# Mutating a nanobody against heat shock protein HslJ

The nanobody covered a patch of β-strands and adjoining loops on heat shock protein HslJ from Pseudoxanthobacter soli. The middle of this surface was largely nonpolar, with polar and charged residues around it.

Target sequence: MAGGGGLDGNWRIVDVDGKPVPKDSGLKITFKDATISGFAGCNTFKGPYMFHGTGAQTVAVGPLRTTRKACAAPVMALETAILRDVGTAHQINRADDGSVVFTNETGKITLRIEQVFD

Starting nanobody: QVKLQESGGGLVQPGESLTLSCAVSVRLSEIAFLGWYRQAPGKQREMVASITWNDKTYYLDSVKGRFTVSRDNTKNTVKLQMNSLKPEDTAIYYCNAHKDTEDGTKNYWGQGTQVTVSS

Predicted structure:
């Protein structure tokens, strides 16, 4: 599945680099029209993405554009991690529990997201 | 508006090589993903090879080791070197570009060039 991978919609970020994220963080990722976007804690981000194969496996994420607000150091640190993990994603796969995981080129799971249904 | 123009298609024998070229009307630094797709009669269009703004490449499994995608930023061109061609590689080959814009990602296609591999 090129382009979409069946991920279109809104997703709550629930883990960053193995650390759980608070329920009310507002951290999110949206997939729409070959675009990945979201909120990383202080700033929003947006960029192109594309799958290179069958299923929701190998992905490339293009350059991310962000807003340029300044926030407290812990918020900026978490945001830096989220933007890196989105920008360096190599695979995006659905886990058995219905969540979706991002994996980098070394095979490390970096983000976990859960779909937001409305 | 990005314009893409393919060239280099033709009729070849199995085992021969072809080089496809795609002229891109804007600087390649403006393009996130460049690629080659193909469509055979009665089949869906499939990605064959792609190259990112930072030179990472991706290939369809059936062409790995035979095809090479590359780009030349000074000439604003993308090339597909196709070696060891097989009859199943017969298709119309399209150049494709994904450009990031303020209004989202825009997707552009060339008109295509025919590649025919006969027996």
């Amino acid at each position: 599945m090129a382009g979409g991978g069946g991920l279109d919609g809104n997703w709550r970020i629930v883990d960053v680099d193995g650390k759980p994220v608070p329920k009310d963080s507002g951290l999110k990722i949206t997939f729409k029209d070959a675009t990945i976007s979201g909120f990383a804690g202080c700033n929003t981000f947006k960029g192109p993405y594309m799958f290179h194969g069958t299923g929701a496996q190998t992905v490339a994420v293009g350059p991310l554009r962000t807003t340029r607000k300044a926030c407290a150091a812990p918020v900026m640190a978490l945001e830096t991690a989220i933007l890196r993990d989105v920008g360096t994603a190599h695979q995006i796969n659905r886990a058995d529990d219905g969540s979706v995981v991002f994996t980098n080129e070394t095979g490390k799971i970096t983000l976990r997201i859960e779909q937001v249904f409305d | 508006q990005v314009k893409l123009q393919e060239s280099g298609g033709g009729l070849v024998q199995p085992g021969e090589s072809l080089t496809l070229s795609c002229a891109v009307s804007v600087r390649l630094s403006e393009i996130a993903f460049l690629g080659w797709y193909r469509q055979a009669p009665g089949k869906q269009r499939e990605m064959v090879a792609s190259i990112t703004w930072n030179d990472k490449t991706y290939y369809l499994d059936s062409v790995k080791g035979r095809f090479t995608v590359s780009r030349d930023n000074t000439k604003n061109t993308v090339k597909l070197q196709m070696n060891s061609l097989k009859p199943e590689d017969t298709a119309i080959y399209y150049c494709n570009a994904h450009k990031d814009t303020e209004d989202g990602t825009k997707n552009y296609w060339g008109q295509g060039t025919q590649v025919t591999v006969s027996s």

Every structure and outcome here was predicted by computer, and none was tested experimentally. Residues are numbered sequentially along each chain, without an antibody numbering scheme.

The nanobody used all three of its variable loops, or CDRs. Phe33 in CDR1 lay across the target's strands, CDR2 reached the target's His52, Pro63 and Glu105, and CDR3 met its Ala34, Thr35, Pro48 and Arg65. Each trial mutated the baseline, meaning the best nanobody so far, and was judged against it.

Trial 1. Ala32Lys put a long, charged side chain in CDR1, where alanine had rested against the target's Pro48. The mutant scored far below the baseline. It could not be placed reliably on the target, perhaps because a charge was costly beside this nonpolar surface.

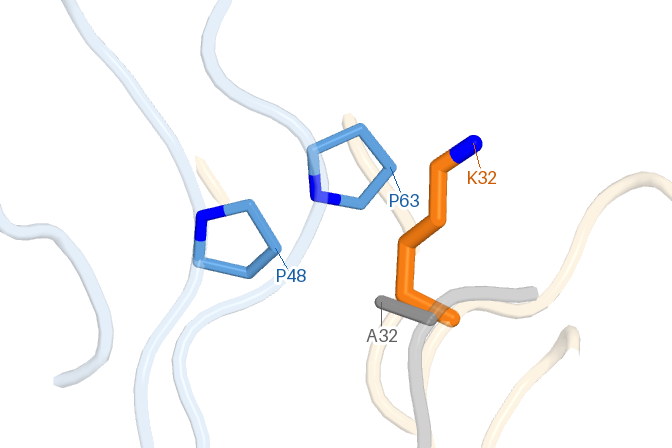
Ala32Lys, with the old side chain in gray, the new one in orange, and target residues Pro48 and Pro63 in blue. These views use one predicted model apiece and draw its polar contacts as dashes; the discussion ignores those that don't recur across predictions.

Trial 2. Thr101Ser removed a methyl group from a CDR3 residue whose backbone hydrogen-bonded to the target's Arg65. Predicted affinity was essentially unchanged, and threonine stayed. Serine made the same bond, as was reasonable for an interaction through the main chain.

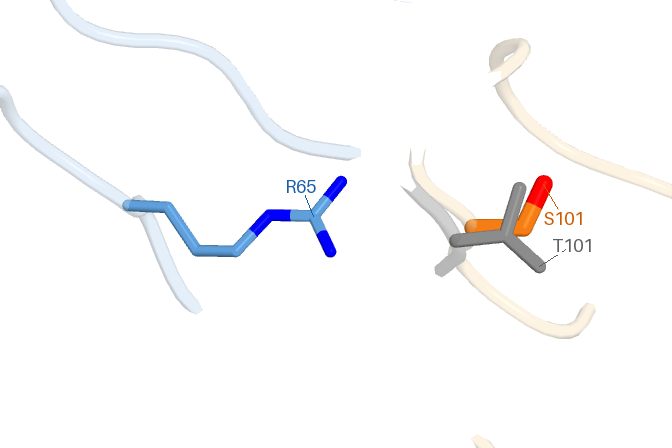
Thr101Ser beside the target's Arg65.

Trial 3. Ser50Gly deleted the CDR2 side chain that hydrogen-bonded to the target's His52. The result was a much poorer predicted binder, with no dependable bound arrangement. The missing hydroxyl may have mattered, but glycine could also have left a gap or made the base of CDR2 too flexible.

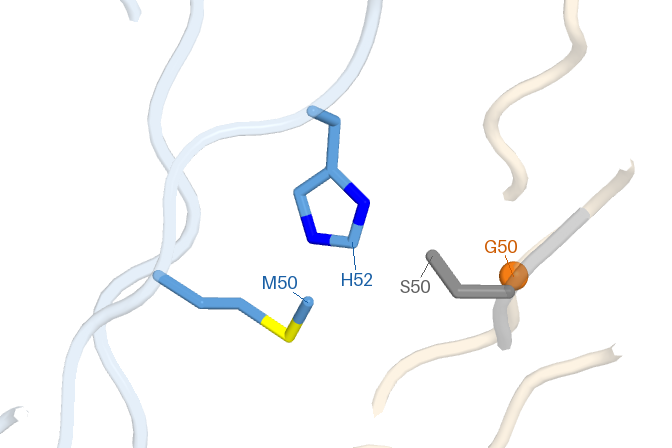
Ser50Gly with target residues Met50 and His52.

Trial 4. Asp100Tyr replaced a CDR3 aspartate that touched the target's Pro48 and formed a salt bridge with its Arg65. The mutation was predicted to weaken binding. Tyrosine lay against target residues Lys46, Gly47, Pro48 and Arg65, but the nanobody's Trp53 lost contact with the target's Val61 and Gly62. Accommodating the rigid ring may have disturbed the fit nearby.

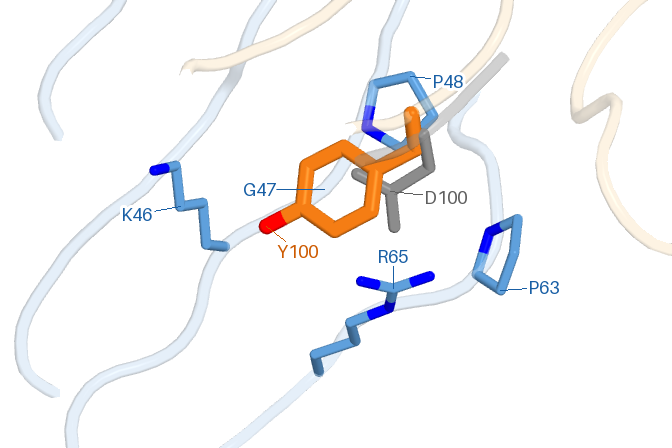
Asp100Tyr among the target's Lys46, Gly47, Pro48, Pro63 and Arg65.

Trial 5. Ala32Trp exchanged the methyl group beside the target's Pro48 for a large double ring. It scored about level with the baseline and was not kept. The nanobody shifted, with tryptophan spanning the target's Pro48 to Met50 and Ala60 to Pro63, and the nanobody's Lys56 settling against target Glu105. However, the nanobody's Phe33 gave up target Pro48, Tyr49 and Val61, so one aromatic residue apparently gained at the other's expense.

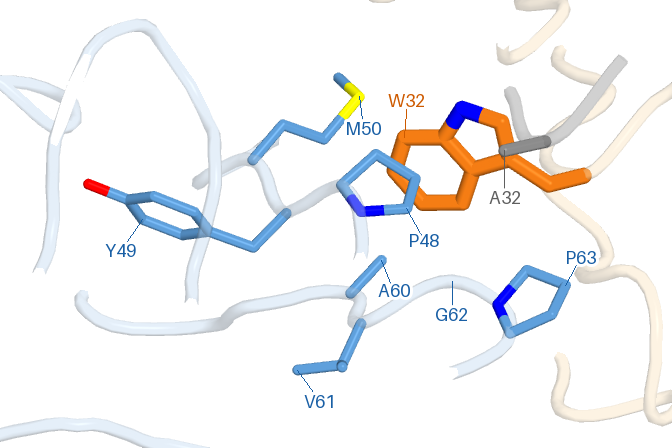
Ala32Trp with target residues Pro48 to Met50 and Ala60 to Pro63.

Trial 6. Trp53Tyr reduced the size of the CDR2 ring that covered the target's Val61, Gly62 and Pro63. Predicted affinity hardly moved, and the baseline stood. Tyrosine still covered Gly62 and Pro63, suggesting that this position's contact with Val61 was worth little.

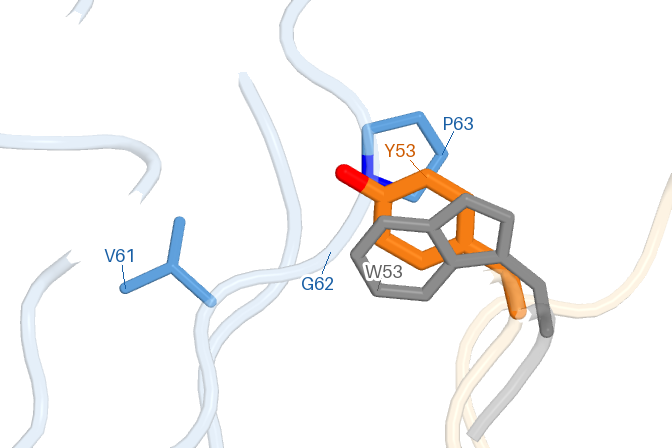
Trp53Tyr next to the target's Val61, Gly62 and Pro63.

Trial 7. Asp103Glu lengthened an acidic CDR3 side chain that only grazed the target's Lys46. The two designs were comparable by the score, so aspartate remained. Glutamate found no lasting partner on the target, consistent with a position at the fringe of the interface.

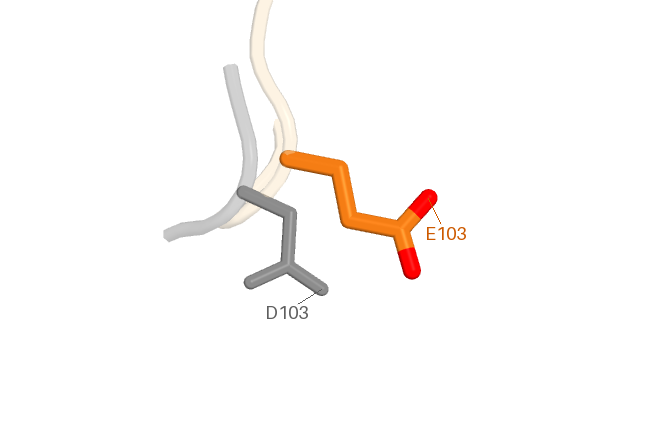
Asp103Glu, with no target residue near enough to be drawn.

Trial 8. Asp100Leu substituted a branched hydrocarbon for the aspartate that touched the target's Pro48 and paired with its Arg65. Predicted affinity was higher, and the mutant became the baseline. Leucine nestled against target residues Lys46, Gly47, Pro48 and Arg65. The nanobody's Thr105 gained a hydrogen bond between its backbone and that of target Asp33, while its Ser50 lost the bond to target His52. Lysine and arginine have long hydrocarbon stems, so nonpolar packing plausibly outweighed the salt bridge. Tyrosine had reached the same residues, which suggested that shape mattered too.

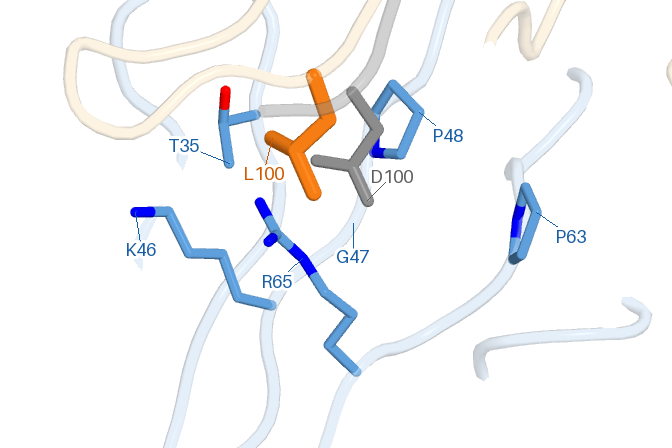
Asp100Leu among the target's Thr35, Lys46, Gly47, Pro48, Pro63 and Arg65.

Trial 9. Trp53Tyr was repeated on the Leu100 baseline, where tryptophan rested on the target's Gly62 and Pro63. The mutant was about as good a predicted binder and was not adopted. Tyrosine preserved both contacts, so either aromatic face seemed adequate.

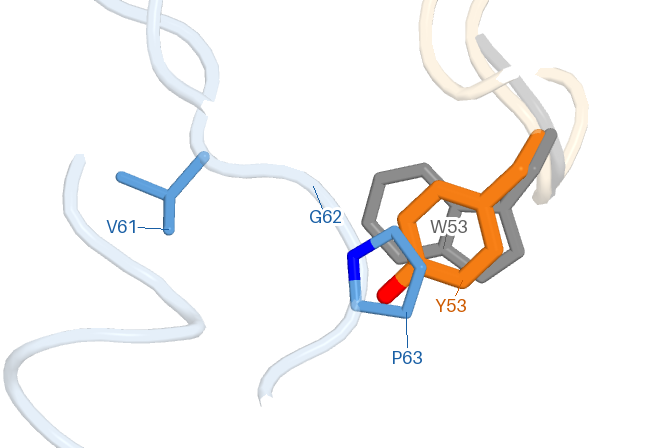
Trp53Tyr with target residues Val61, Gly62 and Pro63.

Trial 10. His98Tyr enlarged a CDR3 ring that leaned on the target's Met50. This design was inferior by the score. Tyrosine kept that contact, touched the target's Ala2 and hydrogen-bonded to its backbone, while the nanobody's Thr105 lost its backbone bond to target Asp33. These contacts did not clearly explain the decline, though the larger ring may have fitted awkwardly.

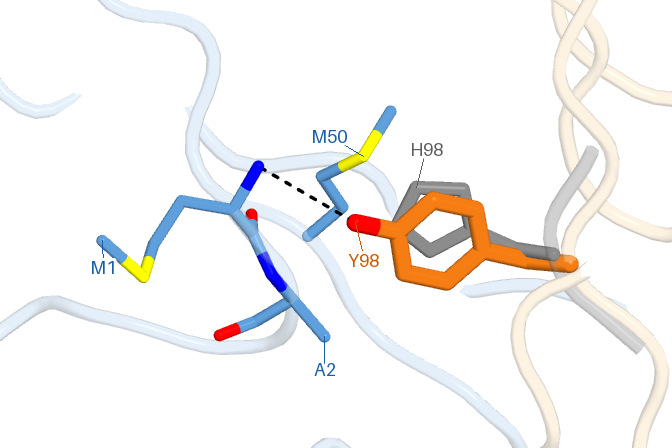
His98Tyr near the target's Met1, Ala2 and Met50.

Trial 11. Thr101Ser was tried again, now at a threonine that merely brushed the target's Lys46. The mutation was predicted to leave binding much as it was, and was set aside. Serine made the same glancing contact, so the methyl group probably contributed little.

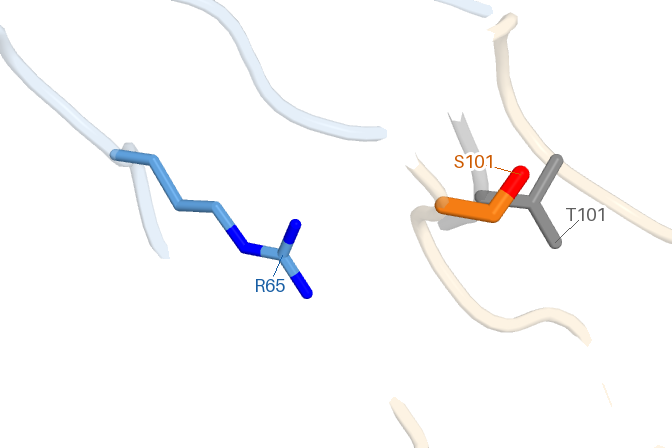
Thr101Ser with target residue Arg65.

Trial 12. Leu100Val shortened the side chain lying against the target's Lys46, Gly47, Pro48 and Arg65. Predicted affinity was far lower. Valine reached only Pro48, and the nanobody's Thr105 lost hydrogen bonds to target Asp33, Ala34 and Thr35. Being nonpolar was apparently insufficient: leucine's extra reach probably both filled the site and helped seat CDR3.

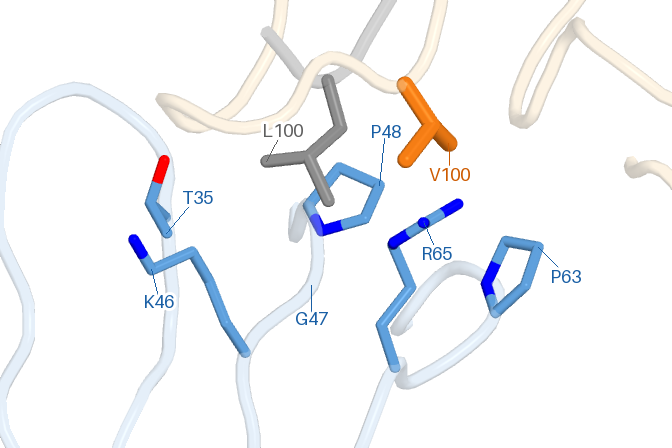
Leu100Val amid target residues Thr35, Lys46, Gly47, Pro48, Pro63 and Arg65.

Trial 13. Trp53Leu placed an aliphatic side chain where the ring had covered the target's Gly62 and Pro63. It scored well below the baseline. Leucine touched Pro63 alone. Glycine leaves its backbone exposed, and the flat face of tryptophan or tyrosine probably covered it in a way that leucine could not.

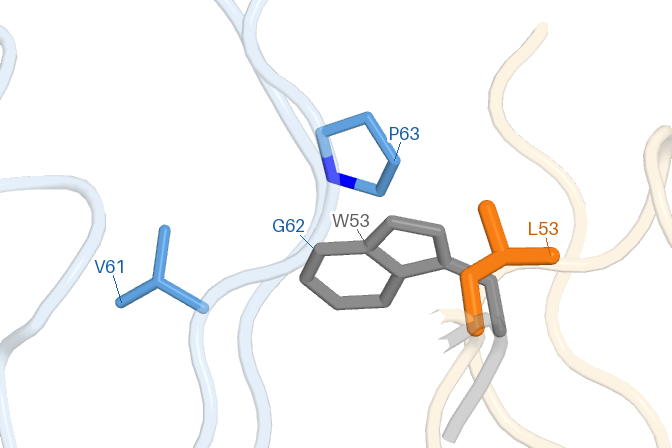
Trp53Leu beside the target's Val61, Gly62 and Pro63.

Trial 14. Tyr58Met swapped a CDR2 ring, in contact with the target's His52, Thr58 and Ala60, for a flexible chain. The mutant was a poorer predicted binder. Methionine retained His52 and Thr58 but missed Ala60, probably because it lacked the ring's breadth.

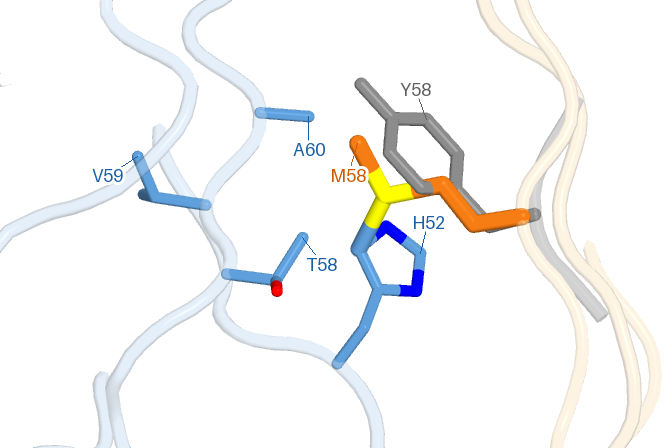
Tyr58Met with target residues His52, Thr58, Val59 and Ala60.

Trial 15. Phe33Leu altered the CDR1 residue that spanned the target's Pro48 to Met50 and Ala60 to Gly62. It was predicted to weaken binding greatly, and no trustworthy placement of the nanobody emerged. The phenyl ring had likely served as a central anchor that leucine was too small to replace.

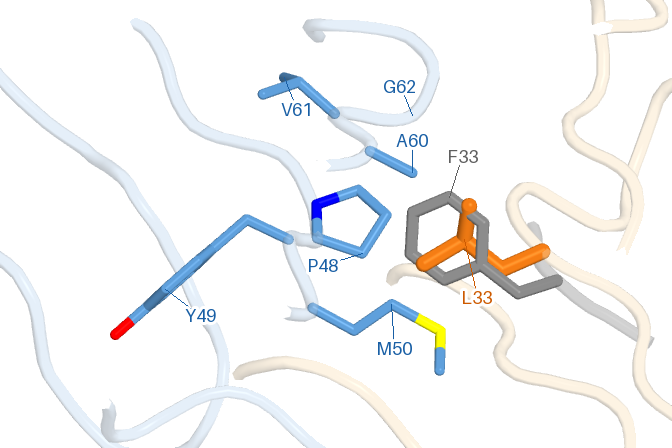
Phe33Leu with the target's Pro48 to Met50 and Ala60 to Gly62.

Trial 16. Tyr58Asn introduced a short amide in place of the ring against the target's His52, Thr58 and Ala60. Predicted affinity was lower. Asparagine touched His52 and hydrogen-bonded to it, but reached neither of the others. As with methionine, lost coverage was the likely cost, and the new bond did not appear to repay it.

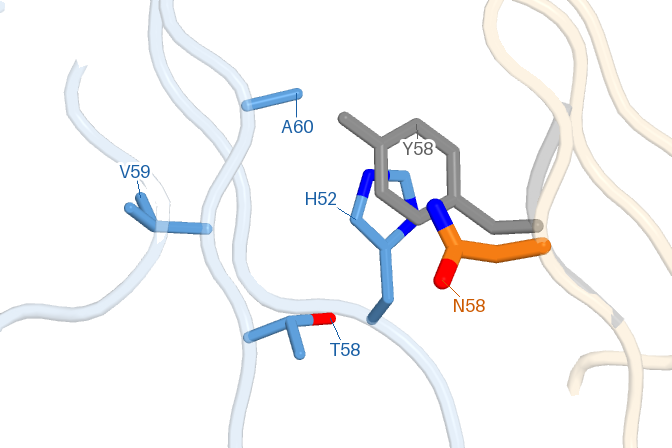
Tyr58Asn near the target's His52, Thr58, Val59 and Ala60.

Trial 17. His98Ile replaced the polar ring on the target's Met50 with a branched, nonpolar side chain. The mutant was superior by the score and became the baseline. Isoleucine contacted the target's Ala2 as well as Met50, although the backbone of the nanobody's Thr105 lost its bonds to target Asp33 and Thr35. Tyrosine had also reached Ala2 and cost the Asp33 bond, so isoleucine's advantage probably lay in a compact, nonpolar fit against methionine.

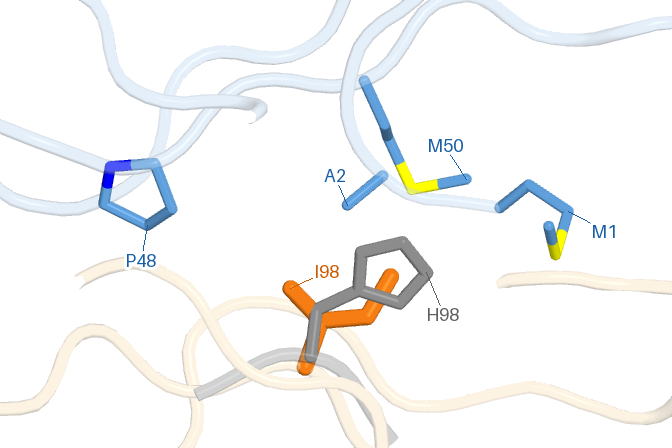
His98Ile with target residues Met1, Ala2, Pro48 and Met50.

The best design overall carried His98Ile+Asp100Leu. It was a far better predicted binder than the starting nanobody, and its interface was modelled with confidence.

Final nanobody: QVKLQESGGGLVQPGESLTLSCAVSVRLSEIAFLGWYRQAPGKQREMVASITWNDKTYYLDSVKGRFTVSRDNTKNTVKLQMNSLKPEDTAIYYCNAIKLTEDGTKNYWGQGTQVTVSS

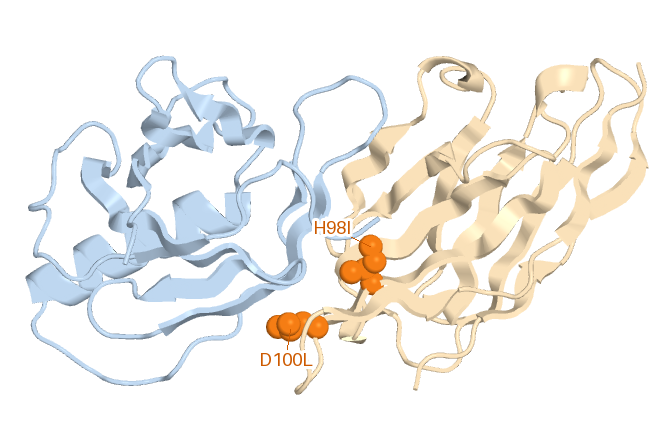
The whole final complex, with the target in pale blue, the nanobody in pale orange and the side chains from His98Ile+Asp100Leu as orange spheres.

In the final model, the target's Arg65 formed a salt bridge with the nanobody's Glu102 and a hydrogen bond with the backbone of its Leu100. The nanobody's Lys56 paired with target Glu105, and its Thr105 hydrogen-bonded to target Ala34 and Thr35. From the nanobody framework, Tyr37 met the target's Met1, and Met47 its His52.

For this target, the predictions favored broad, closely fitted nonpolar contact. On the nanobody, that meant phenylalanine at 33 across the central strands, tryptophan or tyrosine at 53 over target Gly62 and Pro63, and tyrosine at 58 spanning target His52, Thr58 and Ala60. In CDR3 they favored isoleucine at 98 against target Met50, and leucine at 100 among target Lys46, Pro48 and Arg65, while conservative mutations at 101 and 103 made little difference. They argued against lysine at 32, glycine at 50, tyrosine at 98 or 100, valine at 100, and giving up the aromatic rings at 33, 53 or 58.